# Mutations in a minibinder against a Bacillota molybdopterin-binding protein

The target is a molybdopterin-binding protein from Bacillota, possibly a single domain of it.

Target sequence: MIDTATIIPTGDEIKAGIVFDTDSAAVVQQLVRYNPEMQITRIAPVTDEEDKIEQAIRKAAAASDLVVLIGGSGGGHRYSSTLGKDFTHTALEAMLSPSASRQLFGKNGHLWSCLVCGRLGDALVLNLPGPFVEASAAIEAFVKNAASDDLERINAAMAEAVRKQYP

Starting binder sequence: DNERITLKELLEILEKYELKFEVVKLKKGVLVFVKDKKGNVITGFFFNKKGRVYALDDNVTFKFDDYDDDYSVSKSEVLKIIERIA

Backbone model:
């Protein structure tokens, strides 16, 4: 049973206030439907810097059963092969053990999302894509599959939910 | 301004803007999820037991059980959020 969760929004534009975090409310809704007694912390948005994101993940995992990261799933390549790599999914693959991950490619052949879920100590850690409809679909799929204890099944369900939002 | 918004006032404003919403009553307070015309949750507010309201999409830390008055939102701030998404 997941009793505590920390939501970590990521992104320079969200931290700067240029783009609003519309995903956190949808995440809260799904987590509360899953467990109305859940203690939820949503921390202030974290900039797209490897050390800061990694530190936020470790702190949240020490304090919560579940850590949900929003953004950094590979969206930078979505529209151009030459844009910088999003850090978060690479960090998760390195930090989490055991873990499951899936890469989702769009019709242009670019990586549109890399979704990871896994363990950091006793905490379950997962990332969501930044685009609202994708993040909303992914977290809904997560809560529907959270009881399985199967990282591959959870990762597959979340990835399929995100894929269905692709044009 | 410094005026607080009540739950009733928030719901009336959402109806005026023709926004859909979901109200979830918890032991720790009341959540209002604001939805677009497709039913997607796009923002939300939490009313604690003391009647203070917090926005779920703010740039500050939000916790269900940690009430910092400095992070509560005024009626005018709520209106700005609603106008942004309307």
């Amino acid at each position: 049973m997941i009793d505590t969760a920390t939501i970590i929004p990521t992104g320079d534009e969200i931290k700067a206030g240029i783009v609003f975090d519309t995903d956190s409310a949808a995440v809260v809704q799904q987590l509360v439907r899953y467990n109305p007694e859940m203690q939820i912390t949503r921390i202030a948005p974290v900039t797209d810097e490897e050390d800061k994101i990694e530190q936020a993940i470790r702190k949240a995992a020490a304090a919560s059963d579940l850590v949900v990261l929003i953004g950094g799933s590979g969206g930078g390549h979505r529209y151009s092969s030459t844009l910088g790599k999003d850090f978060t999914h690479t960090a998760l693959e390195a930090m989490l053990s055991p873990s499951a991950s899936r890469q989702l490619f769009g019709k242009n052949g670019h990586l549109w999302s890399c979704l990871v879920c896994g363990r950091l100590g006793d905490a379950l850690v997962l990332n969501l894509p930044g685009p609202f409809v994708e993040a909303s679909a992914a977290i809904e799929a997560f809560v529907k599959n959270a009881a399985s204890d199967d990282l591959e099944r959870i990762n597959a369900a979340m990835a399929e939910a995100v894929r269905k939002q692709y044009p | 301004d410094n005026e607080r918004i009540t739950l009733k006032e928030l719901l009336e404003i959402l109806e005026k803007y023709e926004l859909k919403f979901e109200v979830v009553k918890l032991k720790k307070g009341v959540l209002v999820f604001v939805k677009d015309k497709k039913g997607n949750v796009i923002t939300g507010f939490f009313f604690n037991k003391k009647g203070r309201v917090y926005a779920l999409d703010d740039n500050v830390t939000f916790k269900f059980d940690d009430y910092d008055d400095d992070y509560s939102v005024s009626k005018s701030e709520v209106l700005k959020i609603i106008e942004r998404i309307a």

Every structure and outcome described here comes from a computational prediction, and none has been tested at the bench.

Trial 1. K27→P scored below the starting design, which remained the current lead. In a binder loop, K27 had rested against the target's E37 and formed a salt bridge with it. Proline still touched E37 but had no charge to offer, and the hydrogen bonds from binder K28 and V60 to the target also disappeared. The lost charge pair probably mattered, perhaps along with proline's constraint on the loop.

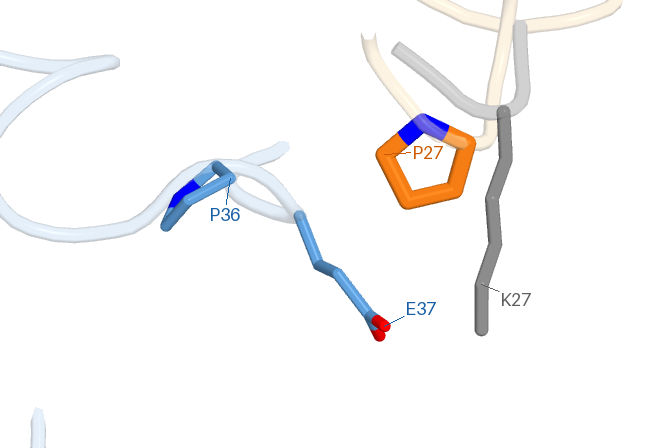
K27→P beside target P36 and E37, with the old side chain in gray, the new one in orange and the target's residues in blue. These views use one predicted model apiece and draw its polar contacts as dashes; the discussion ignores those that don't recur across predictions.

Trial 2. E22→A was strongly disfavored by the calculation. From the binder's first strand, E22 had made a hydrogen bond to Q29 and a salt bridge to R33, both on a target helix. Alanine can do neither, and the variant could not be placed reliably on the target, suggesting that this glutamate helped fix the binder's position.

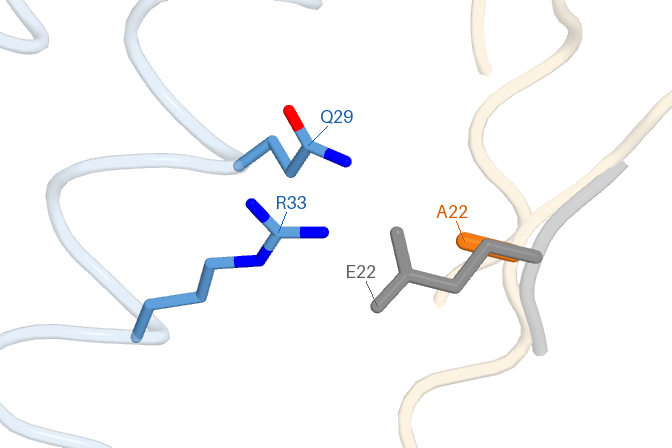
E22→A laid onto the earlier design's pose, with target Q29 and R33.

Trial 3. With N59→Q, the modelled interface improved. The binder's loop asparagine had only grazed target I14, K15, G17, R42, A44 and P45. Glutamine carries the same amide one methylene farther out, and that reach apparently allowed its new hydrogen bond to the backbone of target I14. This variant became the current lead.

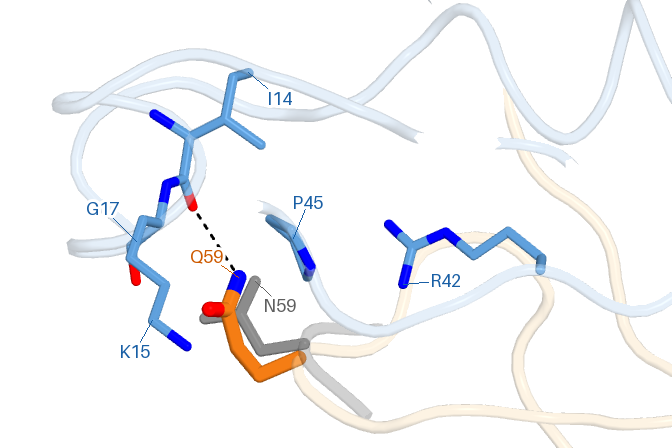
N59→Q among target I14, K15, G17, R42 and P45.

Trial 4. L31→K + Q59→F + D65→E scored far below the current lead. Binder L31, on the second strand, had lain against target V28 and V32, while Q59 bonded to target I14 and D65 touched target Q39. No dependable binding mode emerged for the variant. A charge beside the valines and the removal of the Q59 amide are both plausible causes, but they could not be separated.

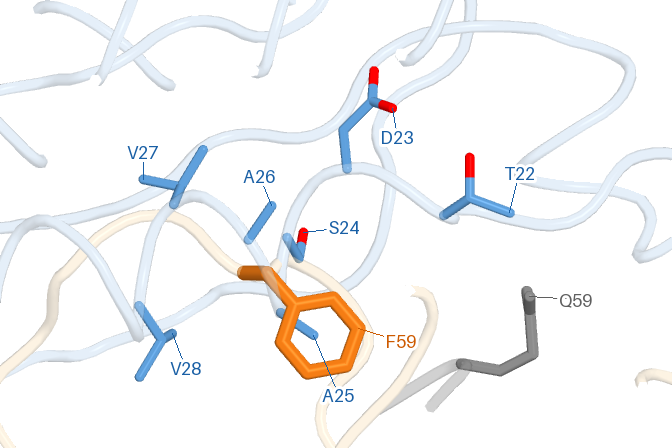
Q59→F laid onto the earlier design's pose, with the target stretch from T22 to V28.

Trial 5. L31→Q + F62→D + D65→N was also expected to hurt badly, and its placement on the target was uncertain. Binder F62, on the fifth strand, had paired backbone to backbone with target R42 and leaned against that residue. Polar groups replaced both this ring and the leucine facing target V28 and V32, while the residue beside target Q39 lost its charge. Reduced hydrophobic contact may explain the result, though no single mutation could be blamed.

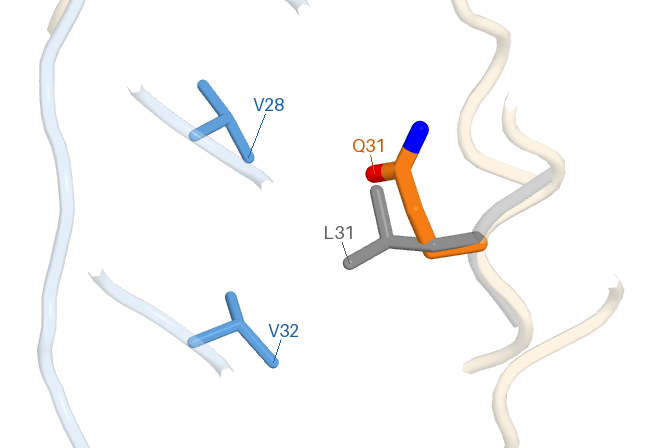
L31→Q laid onto the earlier design's pose, with target V28 and V32.

Trial 6. After V60→G, the modelled interface deteriorated sharply. Binder V60 had made a backbone hydrogen bond to target R42, which glycine could in principle also make, yet the variant found no convincing position. Glycine's flexibility may have loosened the loop that leads into the binder's fifth strand.

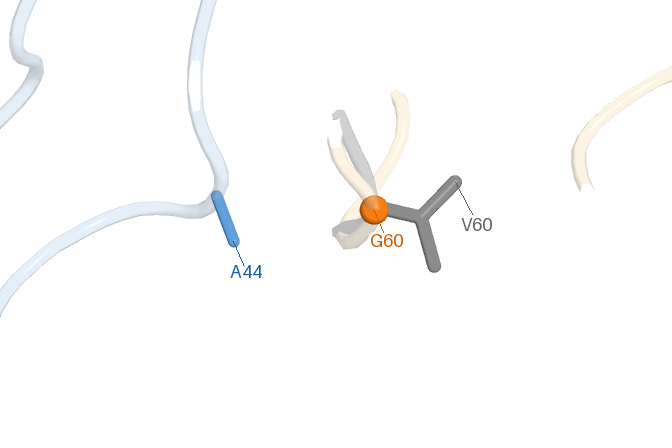
V60→G near target A44.

Trial 7. T61→E was favored by the calculation and was carried forward in the current lead. The binder's loop threonine had touched target I43 and hydrogen-bonded to the backbone of A44. Glutamate gave up that bond but lay across both T41 and I43, so its longer side chain may have covered the target strand better. The gain came even though binder K35 now sat near the like charge of target R33.

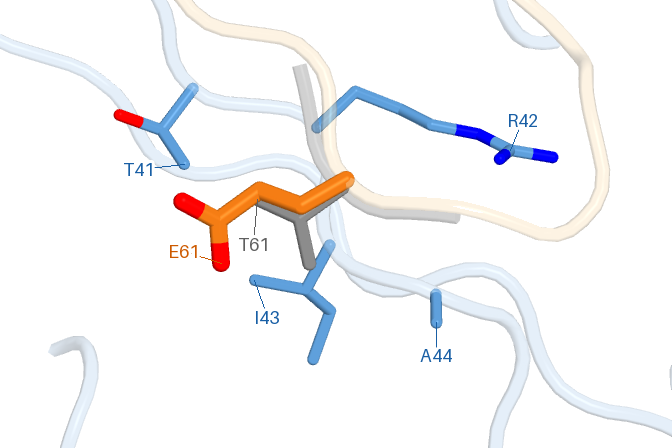
T61→E alongside target T41, R42, I43 and A44.

Trial 8. K28→E scored far below the current lead. This binder loop lysine had hydrogen-bonded to the backbone of target E37, whereas glutamate merely brushed target Q39. Binder L26 also lost contact with target V32 and P36, as did binder F62 with target R42. An acid so close to E37 was probably repelled, and the disturbance seems to have spread along the interface.

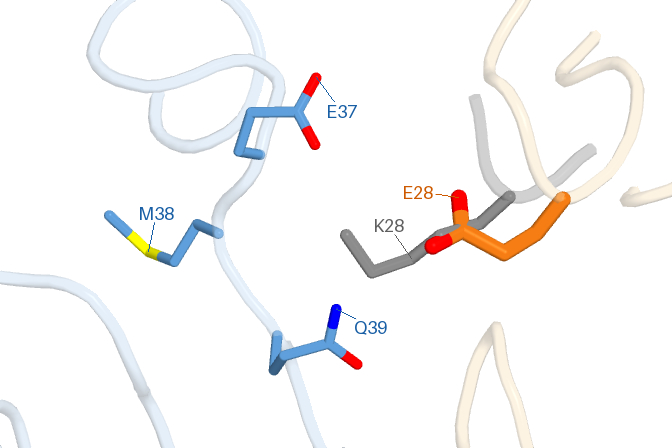
K28→E near target E37, M38 and Q39.

Trial 9. The calculation heavily disfavored E22→H. The binder glutamate's bonds to target Q29 and R33 gave way to a complex too uncertain to interpret. Histidine can form hydrogen bonds but has no negative charge to pair with arginine. Taken with the alanine result, this suggested that the position needed an acid, and that polarity alone would not do.

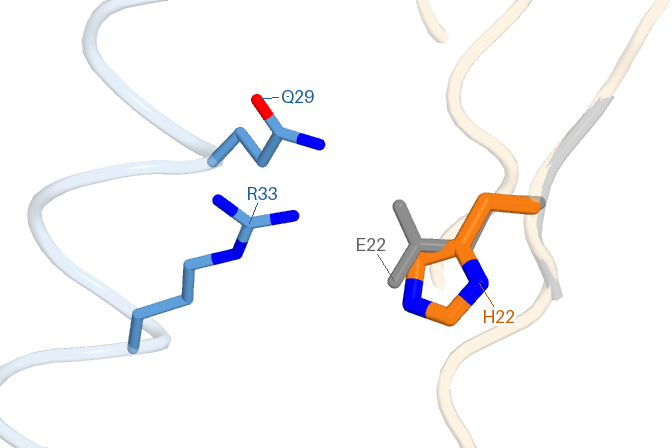
E22→H laid onto the earlier design's pose, with target Q29 and R33.

Trial 10. F62→L was expected to hurt, and the current lead stood. Leucine preserved the backbone pairing with target R42 but lost the ring's contact with it. Binder F64 shifted from target V32 to V28, and binder K28 lost its bond to target E37. A flat aromatic face suits an arginine side chain, and leucine was probably a poor substitute for it.

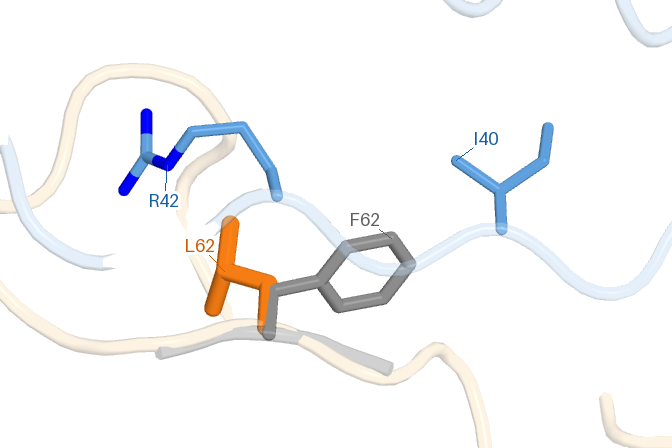
F62→L beside target I40 and R42.

Trial 11. F62→V likewise scored below the current lead. Again the backbone pairing survived, the side-chain contact with target R42 went, and binder F64 moved from target V32 to V28. Binder L56 gained a backbone hydrogen bond to R42 and binder K35 drew away from target R33, but these did not compensate. Both aliphatic replacements thus pointed to the value of the ring.

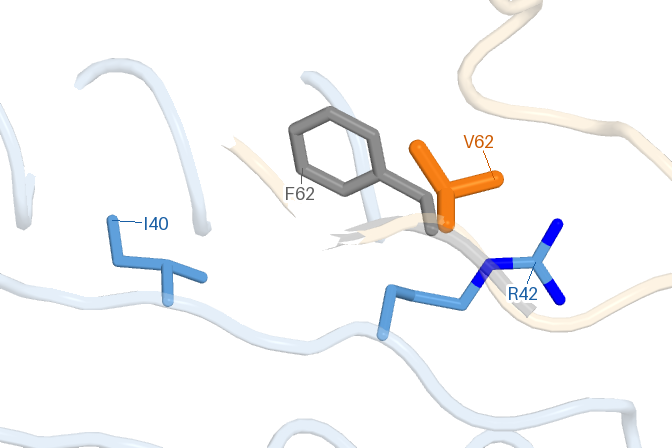
F62→V beside target I40 and R42.

Trial 12. With R84→L, the modelled interface deteriorated. From the binder's second helix, arginine had rested on target F20. Leucine did too, and binder T43, D57 and I85 also came into contact with that ring, so the contacts did not explain the decline. One possibility is that arginine's length and charge suited this target loop better.

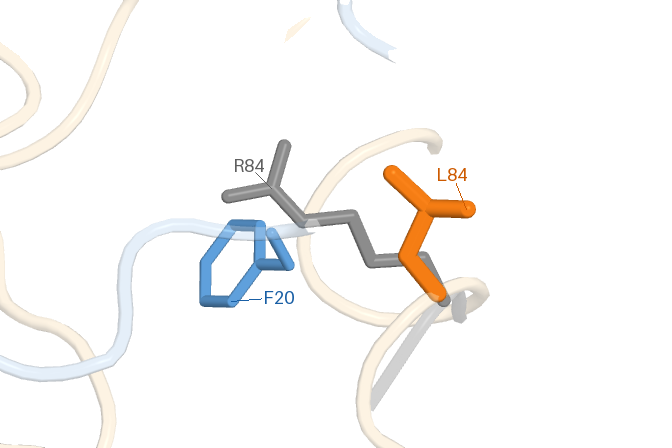
R84→L next to target F20.

Trial 13. N40→K came out far below the current lead. Both the old and the new side chain in this binder loop touched target F132, and the only contact lost was between binder D57 and target D21. That hardly accounts for so large a drop, although a long, charged residue may have been awkward to accommodate here.

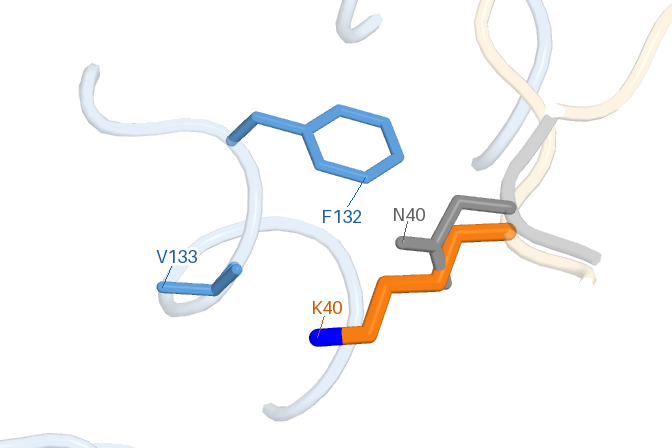
N40→K near target F132 and V133.

Trial 14. T43→L + D57→K + F64→W was strongly disfavored, leaving no trustworthy model of the complex. On the binder, third-strand T43 had lightly touched target A25, and loop residue D57 had contacted target D21. Binder F64 had paired with the backbone of target I40 while nestling among V32, Q39 and I40. Every replacement was larger, so crowding is a reasonable guess, but its source was not isolated.

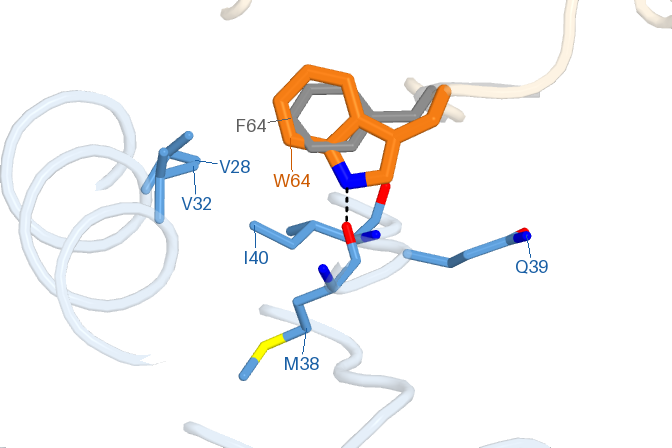
F64→W among target V28, V32, M38, Q39 and I40.

Trial 15. K16→E + D57→A + F64→L scored above the current lead and replaced it. Position 16, in the binder's first helix, had no persistent target contact before or after. Alanine at 57 touched target F20 where aspartate had touched D21, possibly relieving repulsion between the acids. Leucine at 64 kept the backbone pairing and side-chain contact with target I40 but no longer reached V32 or Q39.

The wider interface shifted too. Binder T43 and I81 met target F20, and binder I42 met target T22, while binder L26 left target V32 and binder L31 left both V28 and V32. Closer contact around F20 may have outweighed these losses, but the credit belonged to the mutations as a group.

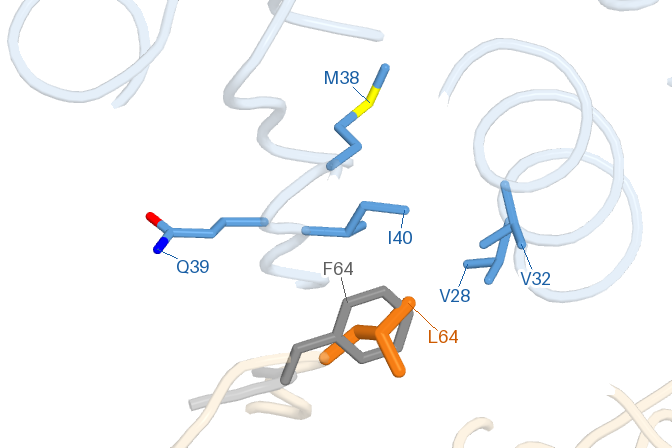
F64→L among target V28, V32, M38, Q39 and I40.

Trial 16. V60→E left the modelled interface about as good as before and was not kept. In the current lead, the binder's valine only skimmed target R42 and A44. With glutamate, the backbones of binder residues 60 and 56 both hydrogen-bonded to R42, to no net benefit. Set against the glycine result, this suggested that having a side chain here mattered more than its chemistry.

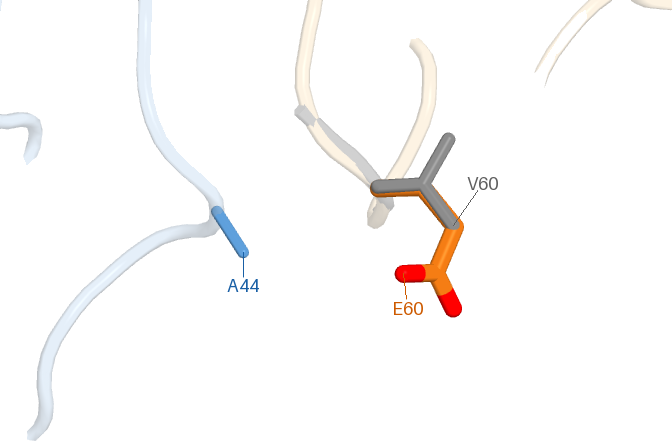
V60→E near target A44.

Trial 17. D65→N scored about level with the current lead, which was retained. The binder's loop aspartate had lain against target Q39, and asparagine touched it only faintly. Binder L26 regained target V32 and binder K28 bonded to the backbone of target P36, while binder E22 lost its hydrogen bond to target Q29. The charge at 65 appeared dispensable, which made it a less likely culprit in trial 5.

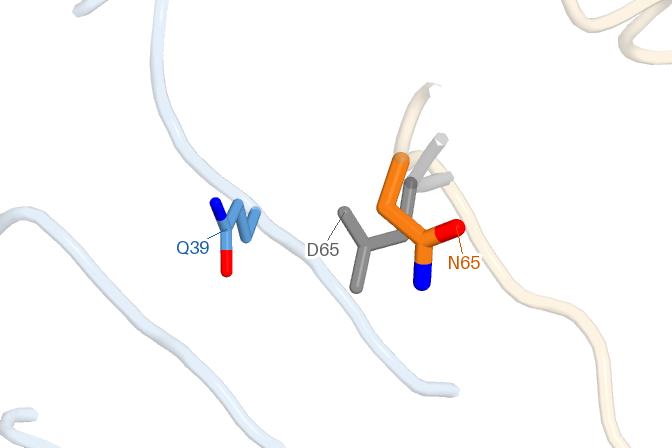
D65→N beside target Q39.

Trial 18. L56→W + F62→Y + R84→D was expected to hurt severely. In the binder's loop, tryptophan kept leucine's contacts with target A25 and V28 but not R42. Tyrosine at 62 preserved phenylalanine's interactions with R42. Binder R84, by now hydrogen-bonded to the backbones of target G17 and I18 as well as resting on F20, became an aspartate with no lasting contact.

Binder E61 gained target I43, but binder I81 lost target F20 and binder V41 lost target Q29. Removing the arginine is a plausible cause, consistent with trial 12, though the other mutations may have contributed.

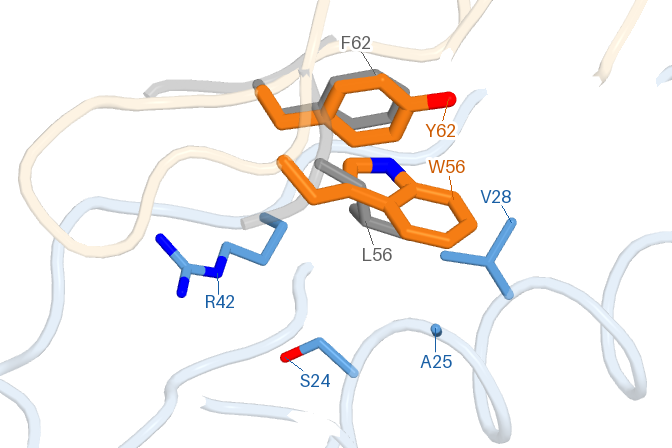
L56→W + F62→Y with target S24, A25, V28 and R42.

The best design was the one from trial 15, carrying K16→E + D57→A + N59→Q + T61→E + F64→L. It scored far above the starting design, and its interface was predicted with confidence.

Final binder sequence: DNERITLKELLEILEEYELKFEVVKLKKGVLVFVKDKKGNVITGFFFNKKGRVYALADQVEFKLDDYDDDYSVSKSEVLKIIERIA

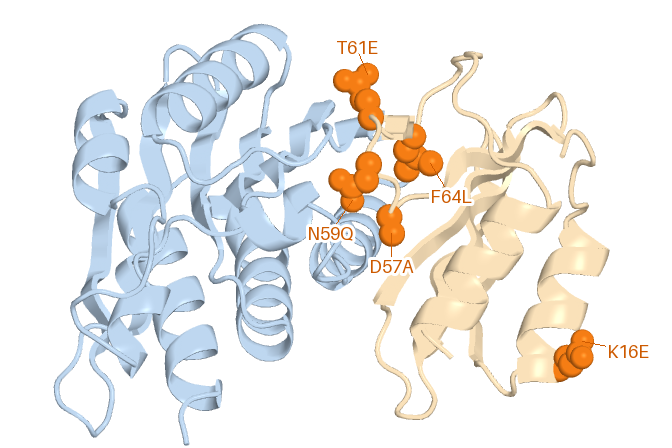
The whole final complex, with the target in pale blue, the binder in pale orange and the side chains that differ from the start as orange spheres.

Against this target, the predictions favor a binder that pairs its backbone with the target strand at I40 and R42, here through binder positions 64 and 62. They prefer an aromatic ring at 62 against R42, while leucine suffices at 64 in the final combination. In the binder's preceding loop, they favor glutamine at 59 to reach the backbone of target I14, and glutamate at 61 lying over target T41.

On either side, the calculation favors complementary charges: an acid at binder 22 facing target Q29 and R33, and lysines at binder 27 and 28 near target E37. It also favors keeping binder R84 at the target's G17–F20 loop. In the best model, binder T43, A57, I81 and I85 gather around target F20, and hydrophobic binder residues F33, V41 and L56 cover the target helix around A25, V28 and Q29.

The predictions argue against alanine or histidine at binder 22, proline at 27, an acid at 28, lysine at 40, glycine at 60, leucine or valine at 62, and leucine at 84. Tryptophan at 56 or 64 and polar residues at 31 appeared only in disfavored combinations, so the case against them is weaker. Binder positions 60 and 65 seem to leave some room, accepting glutamate and asparagine, respectively, with little predicted change.